Fitting a helical minibinder to a DUF5666 domain-containing protein

This site asks a binder to cover greasy side chains while also satisfying the polar groups scattered among them. The target, a DUF5666 domain-containing protein from an Acidobacteriota bacterium, presents helices and loops in which proline and aromatic rings lie beside serines, histidines and an arginine. Burying such a surface favors association, but stripping water from a polar group is costly unless it finds another partner. All structures and binding outcomes here are computed, and none comes from an experiment.

Target sequence: MRRWFTVTLVAVVLGSAINGFAHHSTSYYSKEEKDFVKLTGKVVRWEFRSPHSQLYLEAEDKDGKLVTWRFESTPSAWLLREGVKKDSLAAGDIVTVEGFPIPGQPFAWLGMVTKADGTILRPQRSSATPDWWRP

Starting binder sequence: SLYLEDARATLRALRREVRRAERGEADRGEIYYLFEVAMDLIQEAVREGAPASEYIPLFREYRELARRYRRAQ

Predicted structure:
Amino acid sequence: MRRWFTVTLVAVVLGSAINGFAHHSTSYYSKEEKDFVKLTGKVVRWEFRSPHSQLYLEAEDKDGKLVTWRFESTPSAWLLREGVKKDSLAAGDIVTVEGFPIPGQPFAWLGMVTKADGTILRPQRSSATPDWWRP
Amino acid sequence: SLYLEDARATLRALRREVRRAERGEADRGEIYYLFEVAMDLIQEAVREGAPASEYIPLFREYRELARRYRRAQ
Repeated sequence: MRRWFTVTLVAVVLGSAINGFAHHSTSYYSKEEKDFVKLTGKVVRWEFRSPHSQLYLEAEDKDGKLVTWRFESTPSAWLLREGVKKDSLAAGDIVTVEGFPIPGQPFAWLGMVTKADGTILRPQRSSATPDWWRP
Repeated sequence: SLYLEDARATLRALRREVRRAERGEADRGEIYYLFEVAMDLIQEAVREGAPASEYIPLFREYRELARRYRRAQ
């Protein structure tokens, strides 16, 4: 049976973005299965750093409008332990990203990335990673 | 080492969050995350053989930030 939430859900934030995006707490990300997102899009930027690496992904919402998502992740040293490197992603790459968003906003905790060639990039689980998510 | 570089970056972010906490603007979830990450990264640097001259200042800053945060509570 298909999971009910495999359909991509994108929230459009028009002119209401809060300048506090740079310090979103891991406690803000939803662990609810209904909020889970799986998006295919184009990498805009890959920030490989600490204390949070960041993946910026441009994807279409259900209305065909382009939205830039930010997927937040663990420190670069932790990513390296899992085989995820600075050059694992580059601007222009077409990827599919699974994540756990702040409801109604294009900000999520990164679950994993599937590259066009089938390569899986999966950061270690964190307190923001829901127990039900078993990729 | 990448552990030392990441630990320094993490301590900078933690310092910003402790300053916010001192103004009554604490993000407790992020602060606990940053303390956990900073300690782990410093310990990993020690385990891989970083010299004491590199990691002792990081432990010292860690303890200072922890003291400031507890005081801001």

The 73-residue binder initially meets the target through its first two helices and the loop between them. Each design makes one or two swaps in the template, meaning the best binder so far, and is compared with it.

Here's what T10V/E44Y is predicted to do: it lowers affinity. In helix 1, valine rests against target P51 as threonine did, but offers no hydroxyl. In helix 2, tyrosine only grazes target R81, like the glutamate before it. The binder shifts and its A9 leaves target S50, though either swap could be responsible.

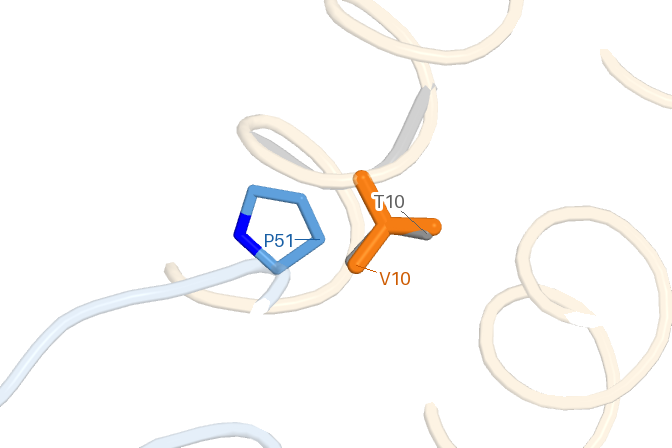
T10V beside target P51, with the old binder overlaid on the new pose, the old side chain gray, the new one orange and target residues blue. Each close-up shows one of several predicted models, with close polar atoms joined by dashes; some don't hold up in repeat predictions, and the text doesn't count them.

With A13R/E30Q installed, the binder is expected to be far inferior. No reliable bound arrangement emerges, so only the old contacts can guide us. Binder A13 sits against target P51, where arginine may be too bulky. Binder E30, in helix 2, hydrogen bonds to target H52, and a neutral amide may be a weaker partner.

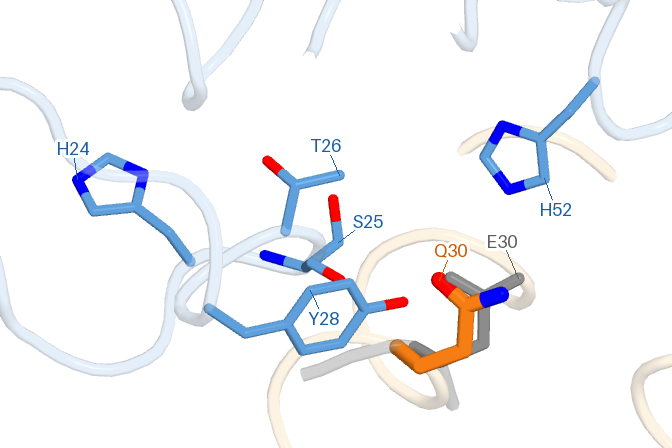
E30Q with target H24, S25, Y28 and H52.

With E30F/D40E in place, predicted binding falls sharply, and the binder's placement becomes uncertain. Phenylalanine cannot reproduce the hydrogen bond to target H52. Further along helix 2, D40 hydrogen bonds to target W78 and forms a salt bridge with R81; glutamate keeps the charge but may carry it too far.

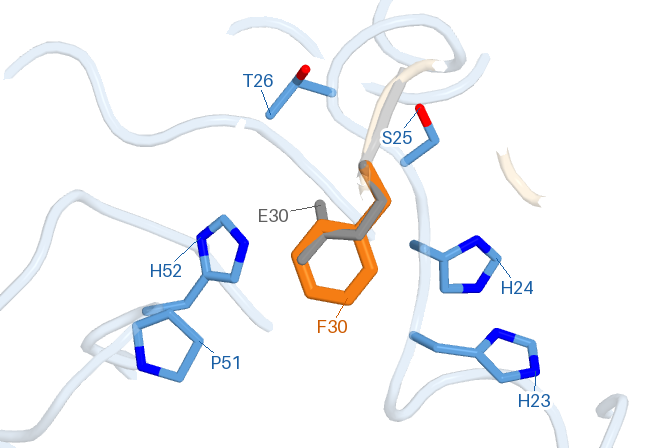
E30F overlaid on the earlier pose, near target H24, P51 and H52.

The binder carrying D6T/D40H badly underperforms the template in modelled binding and finds no convincing pose. In helix 1, D6 hydrogen bonds to target S50 and S76 and to the backbone of S76 and A77. Threonine probably cannot replace that network, while histidine at binder position 40 removes the negative charge facing target R81.

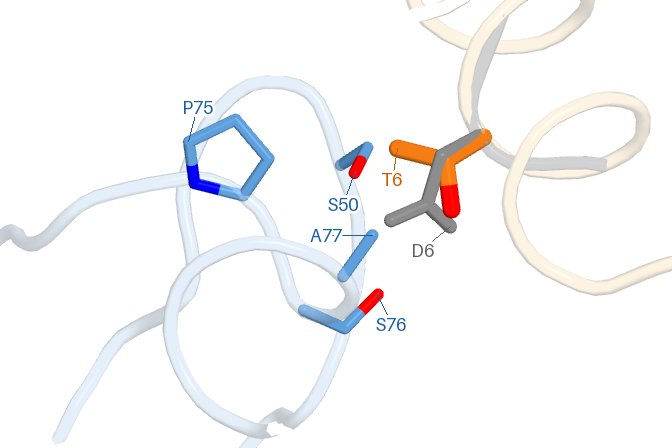
D6T overlaid on the earlier pose, near target S50, S76 and A77.

For the D6H/L41H variant, predicted affinity declines steeply, with no dependable complex to inspect. A histidine ring is likely a poor substitute for the compact aspartate at target S76 and A77. The other swap puts a polar ring in helix 2, where leucine lightly brushes target A77 and W78.

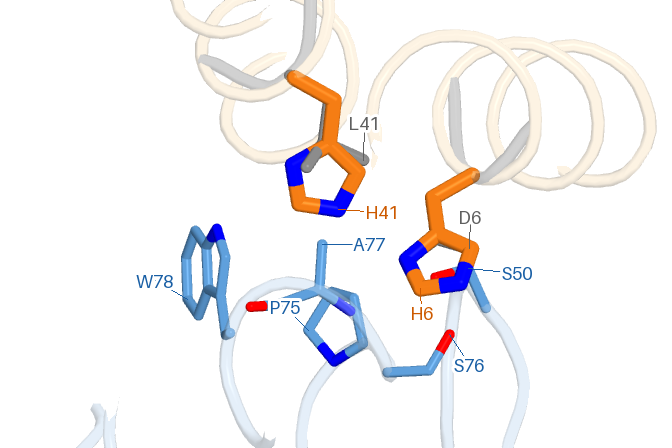
D6H/L41H overlaid on the earlier pose, near target S50, S76, A77 and W78.

D27E/E30P is predicted to lower affinity greatly, leaving the docking unresolved. The binder's loop residue D27 hydrogen bonds to target S25, and a longer side chain may misalign that bond. Proline at position 30 removes the side-chain partner for target H52 and could also distort helix 2.

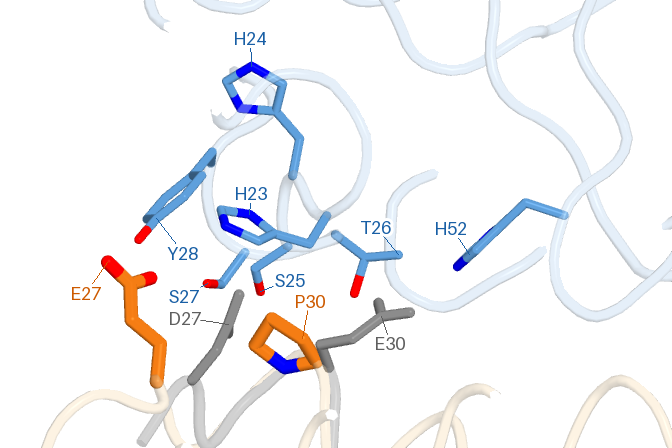
D27E/E30P overlaid on the earlier pose, near target S25, Y28 and H52.

With T10E installed, the binder is expected to be inferior, and its pose is uncertain. This swap comes alone, so the loss belongs to position 10. Threonine lies against target P51, and a longer, charged side chain plausibly fits poorly beside that nonpolar ring.

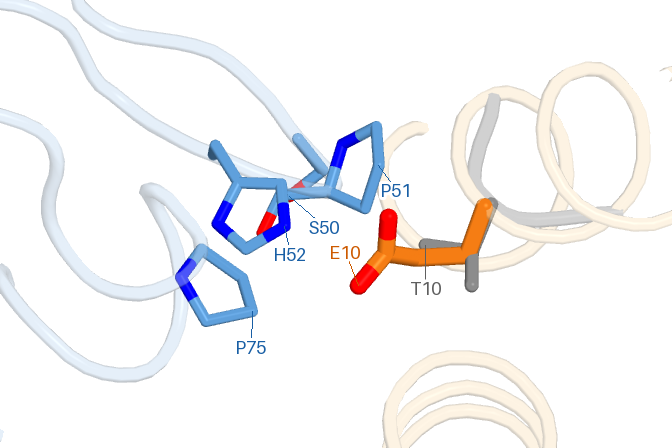
T10E overlaid on the earlier pose, near target S50, P51 and H52.

With L2W/Y33E in place, computed binding drops a long way, and no trustworthy pose remains. Binder L2 touches target A77 and L80, where tryptophan may crowd. Binder Y33, in helix 2, lies against target P51 and H52 and hydrogen bonds to the P51 backbone. Glutamate offers neither its ring nor its hydrogen-bond donor.

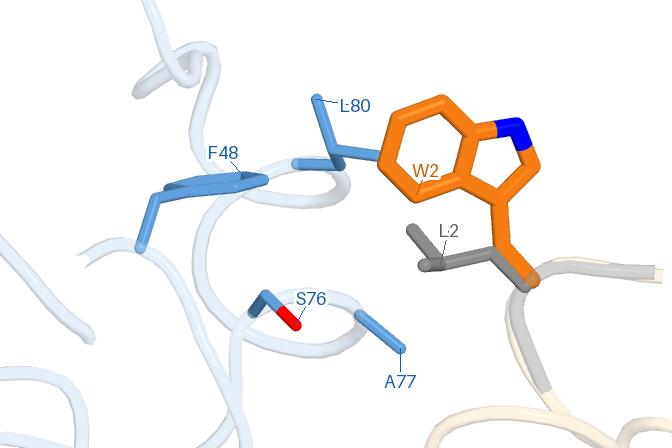
L2W overlaid on the earlier pose, near target S76, A77 and L80.

The binder carrying L2I/Y33A falls far short of the template in predicted binding and cannot be placed with confidence. Isoleucine keeps position 2 hydrophobic, whereas alanine strips away the ring and hydroxyl that meet target P51. Losing tyrosine is the likelier cause, although the pairing leaves that unproven.

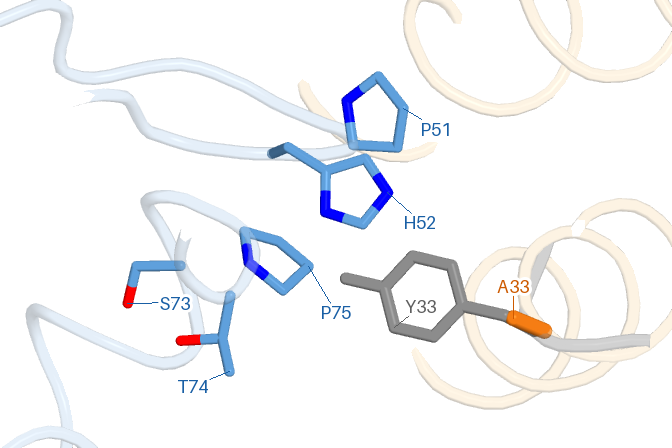
Y33A overlaid on the earlier pose, near target P51, H52 and P75.

For the T10S variant, predicted affinity improves. The pose shifts, and position 10 trades its contact with target P51 for a hydrogen bond to S50. Dropping threonine's methyl group may let the hydroxyl reach this partner, which the valine and glutamate tried earlier could not mimic. This design becomes the template.

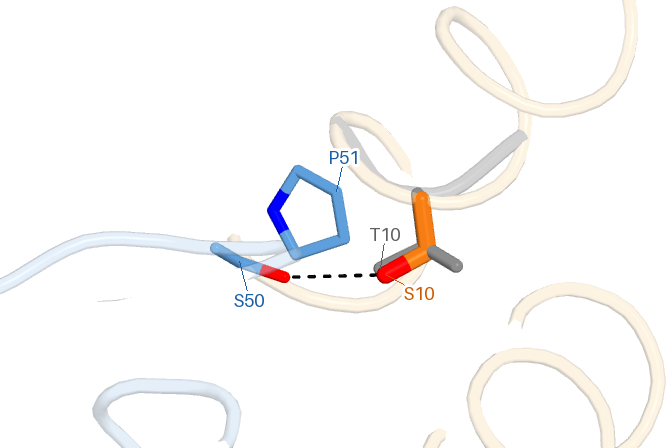
T10S with target S50 and P51, the old binder overlaid on the new pose.

Here's what D6H/E30S is expected to do: it lowers affinity drastically. No credible pose is found. In the template, D6 still bonds to target S76 and the neighboring backbone, and E30 both touches and hydrogen bonds to target H52. Both carboxylates disappear, and serine may be too short to reach the target histidine.

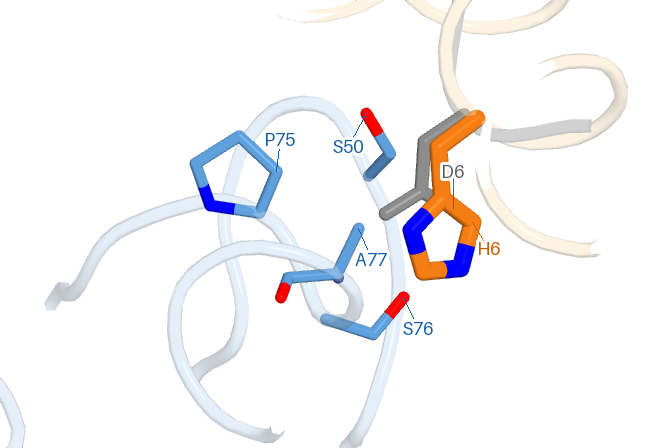
D6H overlaid on the earlier pose, near target S50, S76 and A77.

With Y3W/Y33D installed, the binder is predicted to be much inferior, without a well-defined complex. Tryptophan enlarges the helix 1 residue touching target A77. Binder Y33 now spans target H24, P51 and H52, hydrogen bonding to H52 and the P51 backbone, and a short aspartate seems unable to cover that surface.

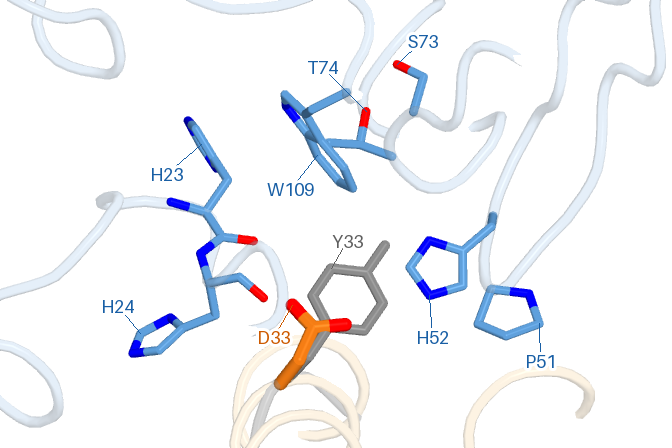
Y33D overlaid on the earlier pose, near target H24, P51 and H52.

With G29P/E44D in place, predicted binding rises markedly. Near the start of helix 2, glycine hardly meets target H24 and T26, whereas proline rests against target Y28 and may also stiffen the binder. Where E44 only grazed target R81, the shorter D44 forms a salt bridge with it and hydrogen bonds to W78, while binder D40 gives up those same bonds. Binder Y3 and L41 also settle against target W78, and binder D6 against P75. The swaps cannot be credited separately, and both enter the template.

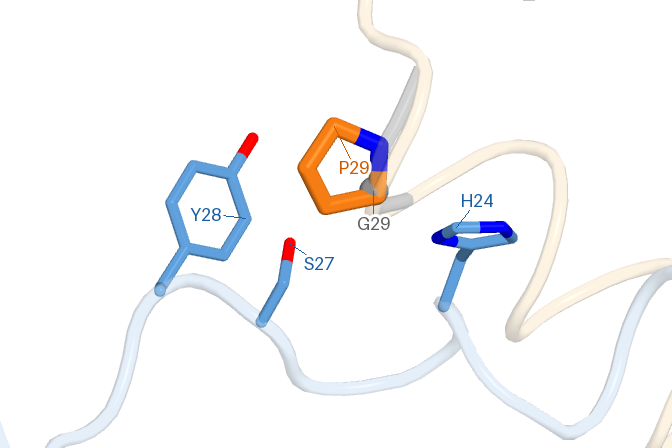
G29P with target H24, S27 and Y28, the old binder overlaid on the new pose.

The binder carrying Y32F/D40R outperforms the template in modelled binding. In helix 2, phenylalanine keeps tyrosine's contacts with target F21 and H24, and arginine lies against target W78 as aspartate did. Arginine can suit an aromatic face, but here it also brings positive charge close to target R81, so the contacts do not clearly explain the gain. Both swaps are carried forward.

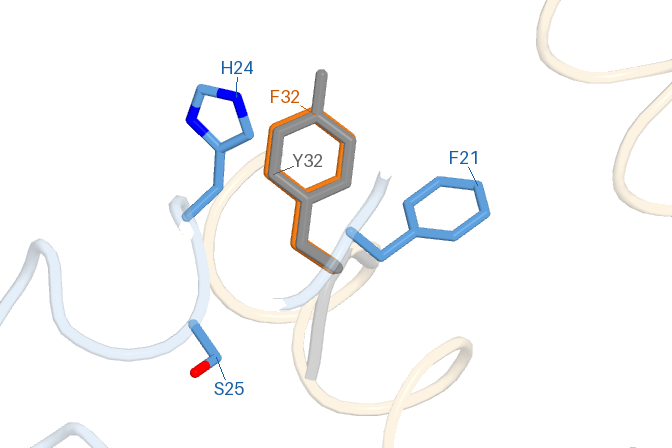
Y32F with target F21, H24 and S25.

For the S10R/F59T variant, computed affinity declines heavily, and the binding mode is unclear. Arginine replaces the small serine bonded to target S50, probably with too much bulk. In helix 3, F59 touches target L14, a hydrophobic contact that a small, polar threonine would struggle to keep.

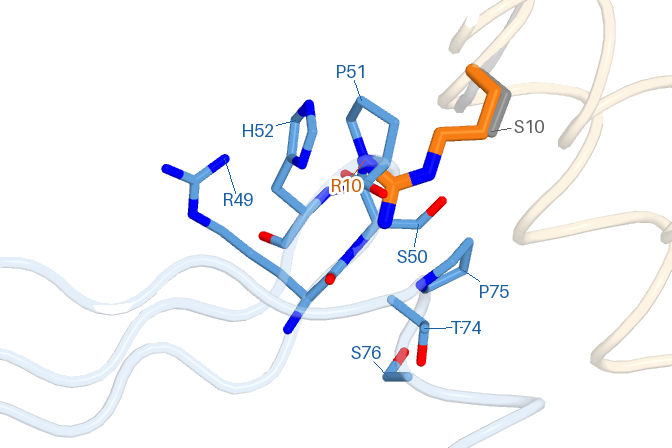
S10R overlaid on the earlier pose, near target S50, P51 and H52.

F32L/L41G is predicted to cut affinity severely. Binder F32 meets target F21 and H24, and L41 meets P75 and W78, but neither replacement keeps a consistent target contact. The binder moves, and despite new contacts from its L2 and Y33, its D6 loses packing on target S50 and P75 and a bond to the S76 backbone. Shrinking both hydrophobic side chains probably unseats helix 2.

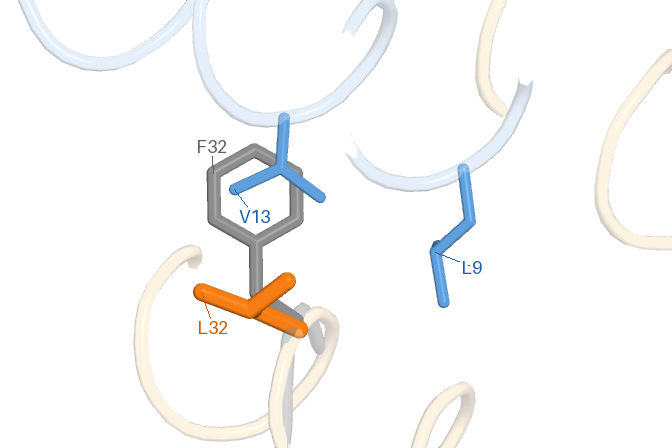
F32L with target L9 and V13, the old binder overlaid on the new pose.

With F35Y installed, the binder is expected to be roughly equivalent. Phenylalanine in helix 2 touches target F21, while tyrosine has no lasting target contact. That particular contact therefore seems to contribute little, and the template stays unchanged.

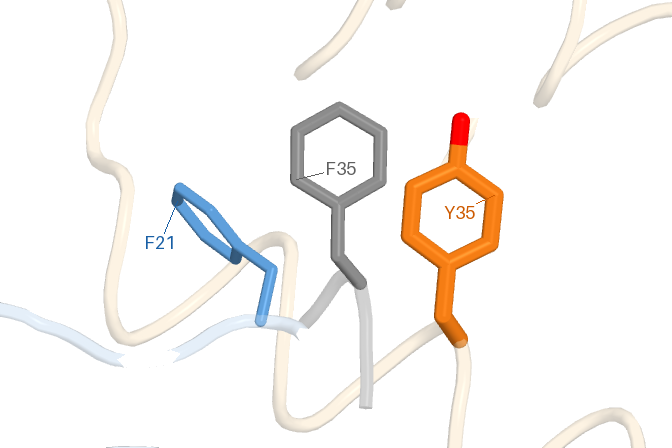
F35Y with target F21.

With E36V/L41F in place, predicted binding falls steeply, and no reliable pose is obtained. Valine removes the hydrogen bond from E36, in helix 2, to target S25. Phenylalanine may be too large or rigid for the space leucine fills against target P75 and W78.

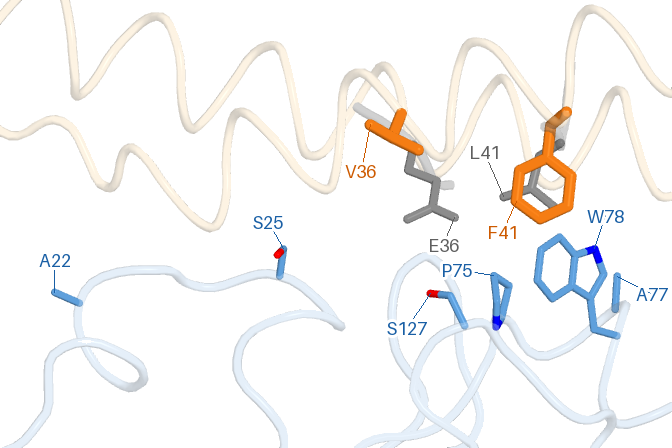
E36V/L41F with target A22, S25, P75 and W78.

The binder carrying E36D/R63Y approximately matches the template in predicted binding. Aspartate loses the bond to target S25 and touches A22 instead. In helix 3, tyrosine replaces an arginine with no stable target contact, touching target V13 and hydrogen bonding to the L14 backbone. Gains and losses may cancel, or both may be small; neither swap is kept.

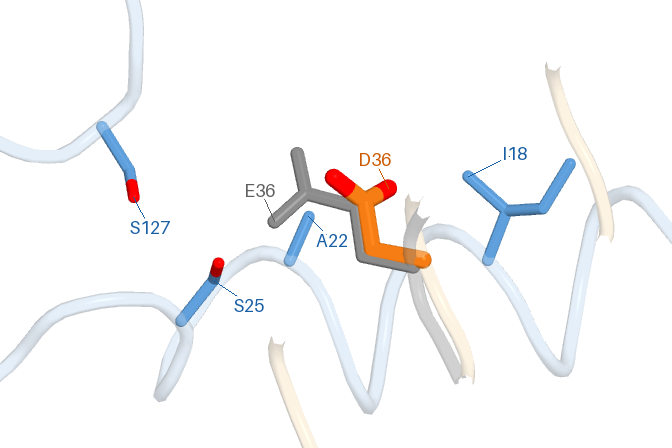
E36D with target I18, A22 and S25.

The best design overall carries T10S/G29P/Y32F/D40R/E44D. It is predicted to bind far better than the starting binder, with a confidently modelled interface.

Final binder sequence: SLYLEDARASLRALRREVRRAERGEADRPEIFYLFEVAMRLIQDAVREGAPASEYIPLFREYRELARRYRRAQ

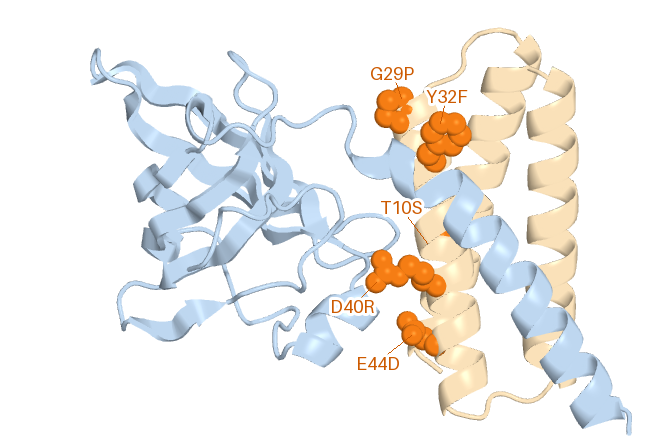
The final complex, with the target pale blue, the binder pale orange and side chains that differ from the start as orange spheres.

Against this target, the predictions favor compact polar side chains on helix 1: aspartate at binder position 6 for target S76 and the adjacent backbone, and serine at 10 for target S50. On helix 2, they favor glutamate at 30 for target H52 and tyrosine at 33 for P51 and H52. Every design replacing D6, E30 or Y33 does far worse in the models, though always with a second swap present.

The predictions also favor proline at binder position 29 against target Y28, an aromatic ring at 32 against F21 and H24, leucine at 41 against P75 and W78, and aspartate at 44 for W78 and R81. With D44 present, position 40 can take arginine, and positions 35, 36 and 63 allow some variation. The models argue against long, charged side chains at binder position 10 and, less directly, against losing the ring at 33 or replacing the leucine at 41 with something much smaller, bulkier or more polar.